The starting design is a 66-residue helical minibinder set against a methyltransferase from Serinibacter arcticus, or possibly one domain of it.

Target sequence: MHPADRLLVETWATQTQGPVLDAGCGPGHWTHHLTSHGLNAYGIDLTPDFIDHARSTFSRAHFDIADIDHIPHPDDTFALVLSWYSTIHHTPDTIHRPLIEFARVLAPGGVLILGHFAGTSVQAFDHAVTPANQWPTTELAAVAEQAGLTVIETHQRTAPGHRPHGAIVARLDDHEAPVPAQ

Starting binder: SERLEKEILYLLDMIKDEPDDEGKEEYFKSLKFIIENEKDKKEKKELLEEYNKAKKAFEEAQRRRQ

The binder's first helix lies across target L46, T47, F50, Y85, H127, V129 and H162. The following loop reaches the target's N-terminus, and the second helix rests on target H29 and H53. Every structure and every effect on binding here is computed rather than measured. Each variant is built from, and compared with, the best design so far, called the incumbent.

## Variant 1

True or false: R3→Q with D17→N would cost the binder some of its predicted binding.

Result: True, much is lost, and the incumbent stays. Binder R3 lies against target L46 and hydrogen-bonds to T47, while binder D17 hydrogen-bonds to target H162. The neutral amides only graze the target. Either lost bond may matter.

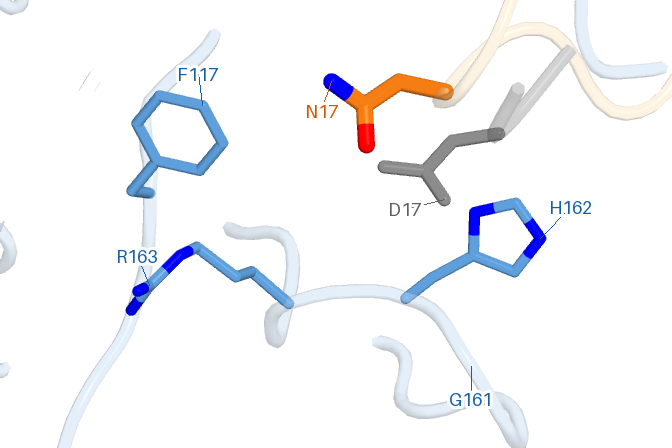
D17→N, with the old side chain gray, the new one orange, and target F117, G161, H162 and R163 blue. Throughout, dashed lines are the polar contacts of just the one model drawn; the text goes by what most predictions agree on, which may be fewer bonds.

## Variant 2

True or false: relative to the incumbent, L4→Q, L9→A and E18→L would favor modelled binding.

Result: False; they strongly disfavor it and are dropped. The original leucines cover target D49, F50 and V129, and binder E18 bonds to the backbone of target M1. All three replacements make only glancing contacts, and the binder shifts. Reduced nonpolar packing is a plausible contributor.

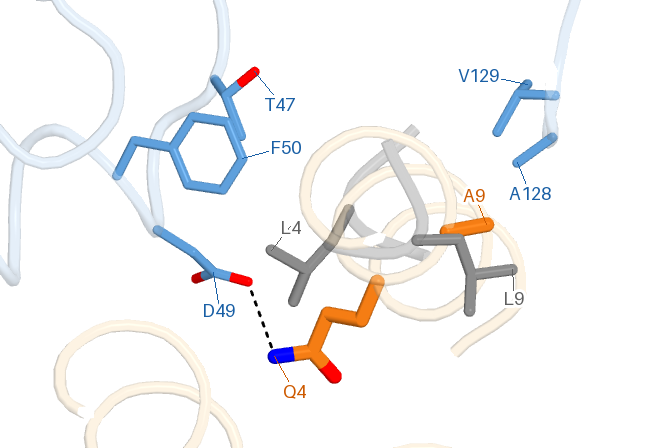
L4→Q and L9→A beside target D49, F50, A128 and V129.

## Variant 3

Could L4→I, E18→P and P19→H cost the binder some of its predicted grip?

Result: Yes, the modelled grip loosens greatly, so the incumbent stands. Binder position 4 trades target F50 for T47. Binder positions 18 and 19 leave the target's N-terminus for its H162 and Y85, respectively. Proline restricts the backbone, so moving it may distort the helix end.

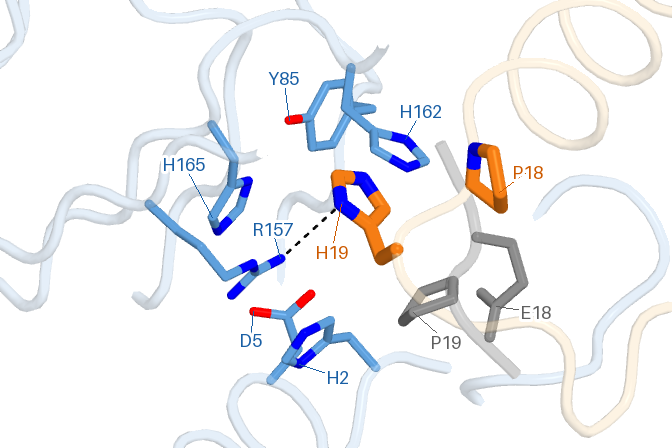
E18→P and P19→H near target H2, Y85 and H162, with the old binder laid onto the new pose.

## Variant 4

How would L4→I, Y10→I and E26→T change the binder's computed engagement with the target?

Result: They weaken it sharply and are discarded. Binder I4 keeps the leucine's partners, but position 10 moves from target I88 and H127 to H89 and A128. Binder position 26 loses its backbone hydrogen bond to target H29. All three new side chains branch near the backbone, which may collectively strain the helices.

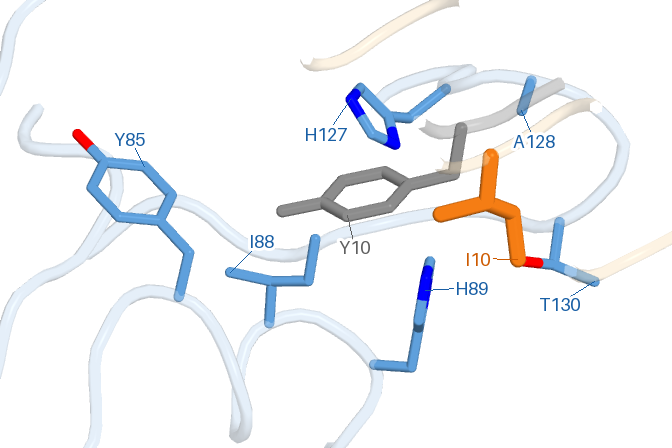
Y10→I among target I88, H89, H127 and A128.

## Variant 5

True or false: R3→A with E18→L would cost the binder some predicted binding.

Result: True, a great deal, and neither change is kept. Alanine lacks the reach of binder R3 to target L46 and T47. Binder L18 leaves target M1 for Y85 and H162, while binder M14 loses target Y85 and F117. A second setback involving R3 suggests its long side chain matters, though it is never changed alone.

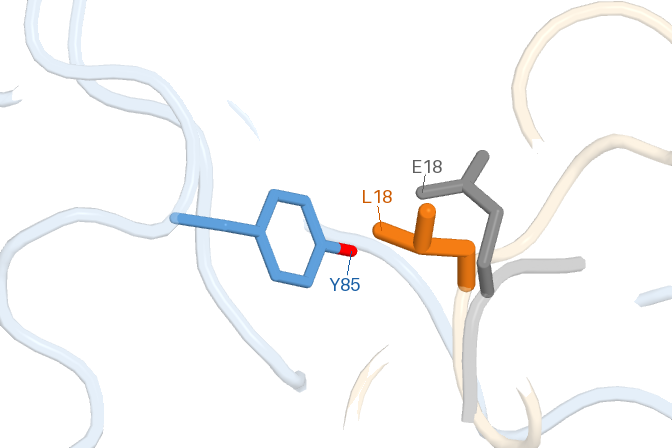
E18→L beside target Y85, with the old binder laid onto the new pose.

## Variant 6

True or false: relative to the incumbent, E7→Q with L9→K would favor predicted binding.

Result: False; the pair disfavors it and is set aside. Binder position 7 moves from target F50 to T47 and D49, while binder K9 keeps target V129 and adds A128. The pose shifts, giving binder R3 a salt bridge to target D49 but separating binder L4 from target D49 and F50. The bridge apparently fails to repay the lost packing.

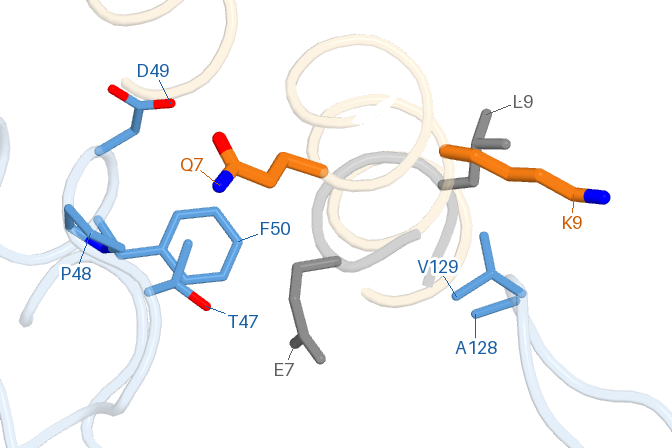
E7→Q and L9→K with target T47, D49, F50, A128 and V129.

## Variant 7

Could D13→Q, E18→D and E26→Q cost the binder some of its modelled grip?

Result: No, it stays about as before, and the incumbent remains. Binder Q13 touches target H127 without the former hydrogen bond, and binder Q26 only brushes target H29. The shorter binder D18 preserves the bond to target M1. The two lost hydrogen bonds appear dispensable here.

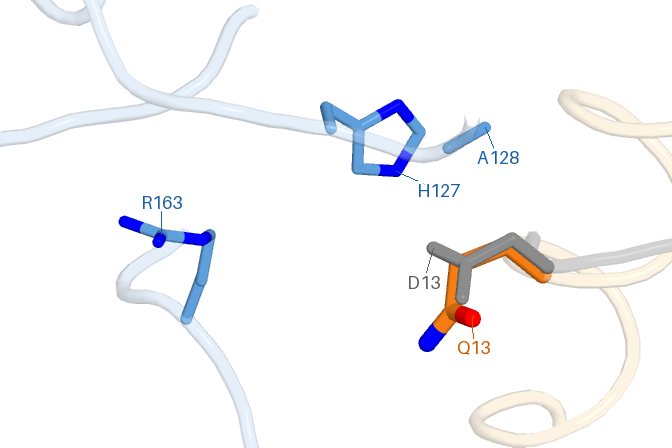
D13→Q near target H127, A128 and R163.

## Variant 8

How would I8→Q, P19→N and E38→Q change predicted engagement with the target?

Result: They weaken it severely and are dropped. In the incumbent, I8 meets target F50, P19 rests on target M1 and H2, and E38 sits near the like-charged target D49. The variant cannot be placed reliably, so its contacts offer no explanation. Lost nonpolar packing may outweigh any relief from repulsion.

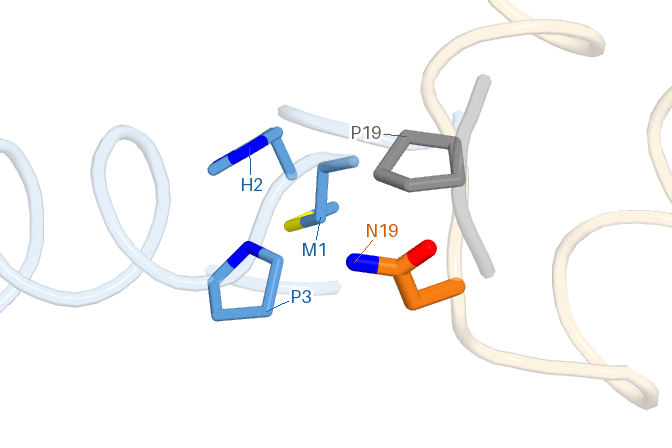
P19→N with target M1, H2 and P3.

## Variant 9

True or false: E5→Y, Y10→L and D17→E would cost the binder some predicted binding.

Result: False; it gains modelled binding, and this variant becomes the incumbent. Binder position 5, previously without a steady partner, skims target V129, and binder L10 keeps the tyrosine's contacts with target I88 and H127. Binder E17 retains the hydrogen bond to target H162 and adds one to the R163 backbone. Glutamate's extra reach plausibly helps, although no change is isolated.

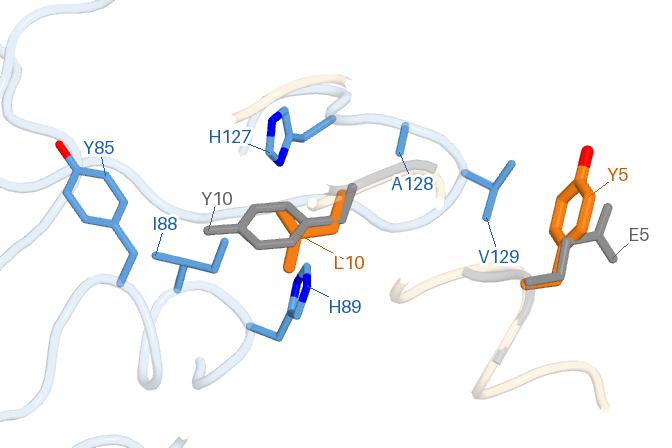
Y10→L and E5→Y near target I88, H89, H127 and V129.

## Variant 10

True or false: relative to the incumbent, L4→A with P19→E would favor predicted binding.

Result: True, and both changes carry forward. Binder A4 touches target D49 but no longer F50. Binder E19 replaces proline's packing against target M1 and H2 with a hydrogen bond to the M1 backbone, while binder E18 moves from target M1 to Y85. An acidic side chain may suit the backbone donors at the target's N-terminus.

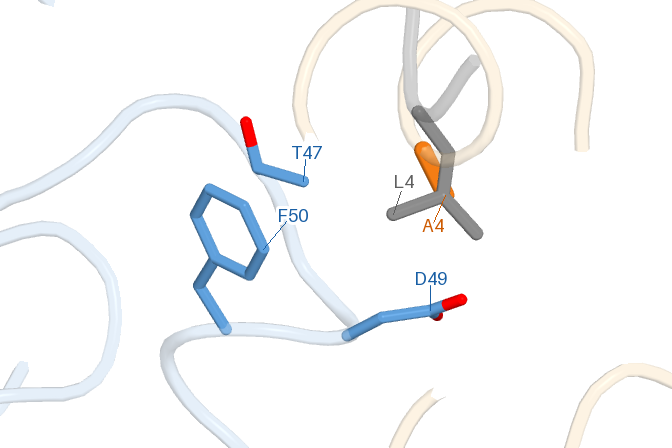
L4→A beside target T47, D49 and F50.

## Variant 11

Could I8→F with E17→S cost the binder some of its computed grip?

Result: Yes, it loosens, and the incumbent holds. Binder F8 loses the isoleucine's contact with target F50. Binder S17 bonds to the backbone of target H2 instead of H162 and R163, in a different overall pose. The ring may be too bulky, or serine too short, to preserve the earlier fit.

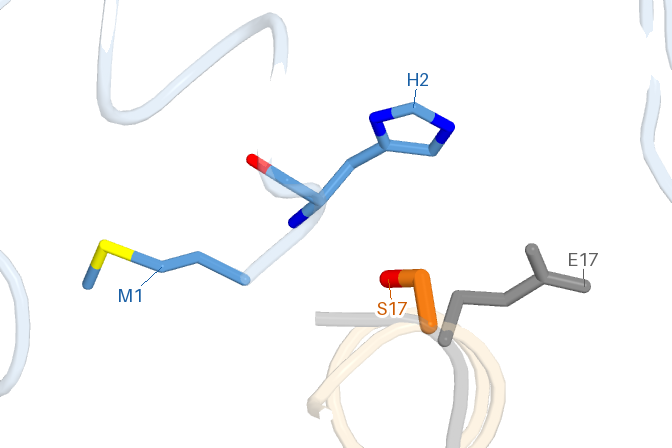
E17→S near target M1 and H2, with the old binder laid onto the new pose.

## Variant 12

How would E19→P with Y27→R change the binder's modelled engagement?

Result: They leave it essentially unchanged and are not adopted. Binder P19 exchanges the hydrogen bond to target M1 for packing against M1, H2 and P3. Binder R27 keeps target H29 but loses P27. Packing and hydrogen bonding may be comparable ways of holding the target's N-terminus.

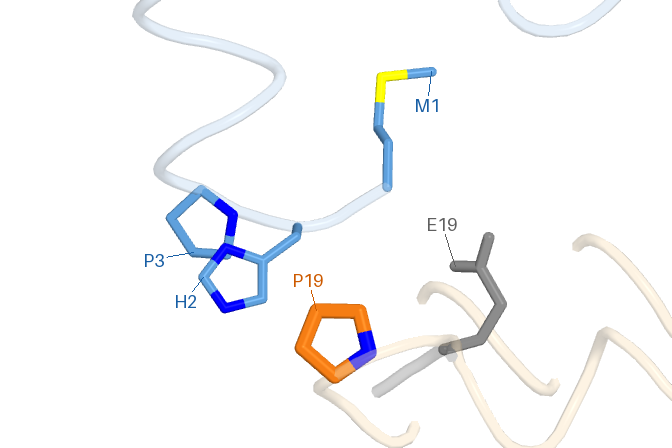
E19→P near target M1, H2 and P3, with the old binder laid onto the new pose.

## Variant 13

True or false: E7→K, L10→Q and E22→R would cost the binder some predicted binding.

Result: True, so the incumbent stays. Binder position 7 still touches target T47 and F50, and position 22 still has no steady partner. Binder Q10 keeps target H89 but trades H127 for a hydrogen bond to T130. A polar amide may suit this site poorly, though either charge reversal could also contribute.

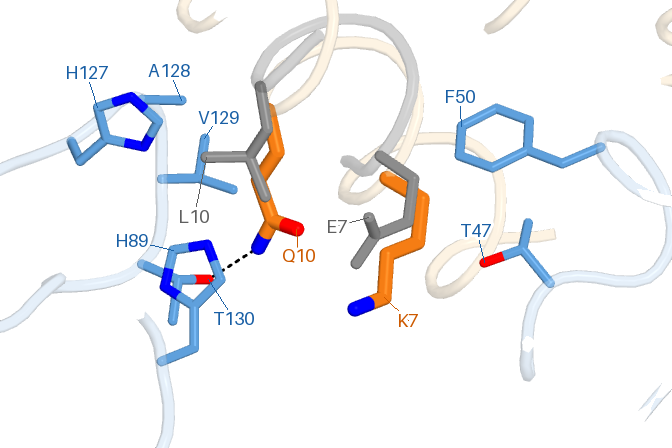
L10→Q and E7→K with target T47, F50, H89, H127 and T130.

## Variant 14

True or false: relative to the incumbent, E26→T, S30→N and I34→N would favor computed binding.

Result: False; they heavily disfavor it and are discarded. In the incumbent, E26 and S30 hydrogen-bond to target H29, S30 also bonds to target H53, and I34 nestles against target P27, F50 and H53. No dependable pose emerges for the variant. One guess is that asparagine cannot replace isoleucine against those rings.

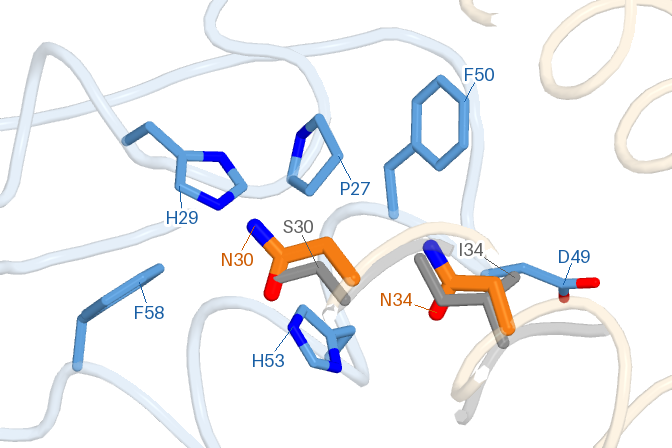
S30→N and I34→N near target P27, H29, F50 and H53, with the variant laid onto the earlier design's pose.

## Variant 15

Could E19→V, E26→S and Y27→S cost the binder some of its predicted grip?

Result: Yes, it loosens greatly, and none is kept. Binder V19 touches target H2, but both it and binder D20 lack the former bonds to target M1. Binder S26 still bonds to target H29, while binder S27 gives up most of tyrosine's contact with target P27 and H29. Either region could account for the decline.

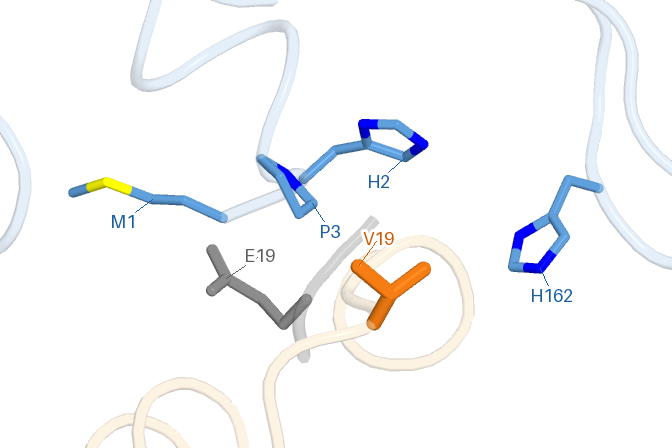
E19→V near target M1, H2, P3 and H162, with the old binder laid onto the new pose.

## Variant 16

How would L10→V, L11→I and E18→I change predicted engagement with the target?

Result: They strengthen it, and all three are kept. Binder V10 keeps target H89 but releases H127, and binder I11 adds target F50 to its contact with P27. Binder I18 lies against target Y85 without glutamate's hydrogen bond. Closer nonpolar fits to the two aromatic rings may explain the gain, but credit cannot be divided.

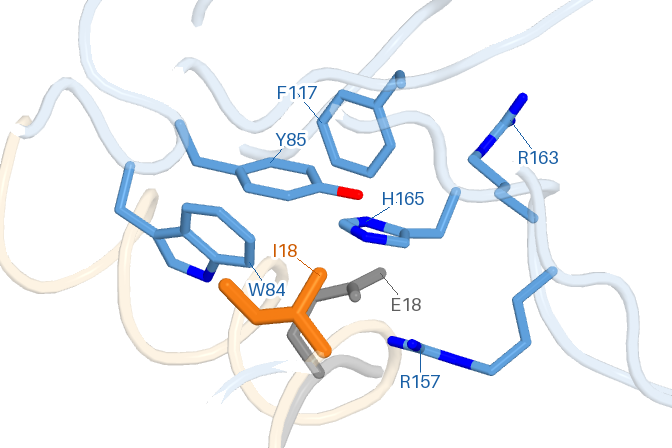
E18→I among target W84, Y85, F117 and R163.

## The final design

Variant 16 is the overall best, with predicted binding far better than the starting design's. It carries L4→A, E5→Y, Y10→V, L11→I, D17→E, E18→I and P19→E.

Final binder: SERAYKEILVILDMIKEIEDDEGKEEYFKSLKFIIENEKDKKEKKELLEEYNKAKKAFEEAQRRRQ

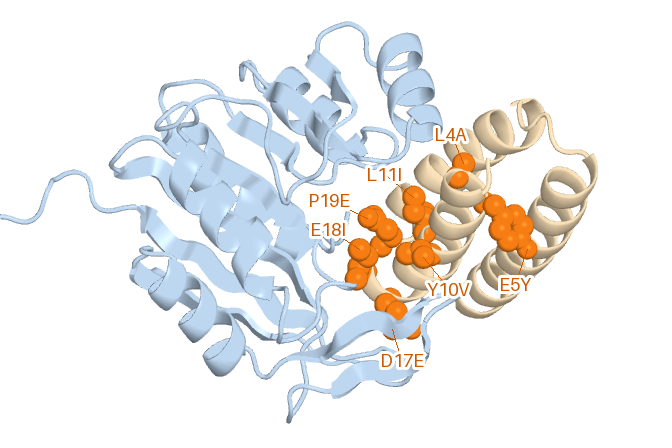
The whole final complex, with the target pale blue, the binder pale orange, and side chains that differ from the start as orange spheres.

## What this target wants

Because changes always come in groups, preferences at single positions are inferences. The predictions favor aliphatic side chains around target F50 and P27, supplied by binder I8, I11 and I34. They also favor binder L9 against target V129, and leucine or valine at binder position 10 near target H89. Binder M14 and I18 cover target Y85, though hydrophobicity alone is no guarantee: both variants with L18, and the one with I10, fare badly.

Around this packing, the predictions favor a long arginine at binder position 3 for target L46 and T47, a small alanine at 4, and glutamate at 7. Glutamate at binder position 17 reaches target H162 and R163, while serine at 30 bridges target H29 and H53. Glutamate or proline suits binder position 19 at the target's N-terminus, and a large side chain at 27 maintains contact with target H29.

They argue against shortening binder positions 3, 17 or 27, placing an aromatic ring at 8, or putting polar side chains at 8, 9, 10 or 34. A new hydrogen bond or salt bridge does not by itself improve predicted binding, so the safer course is to preserve the nonpolar contacts around it.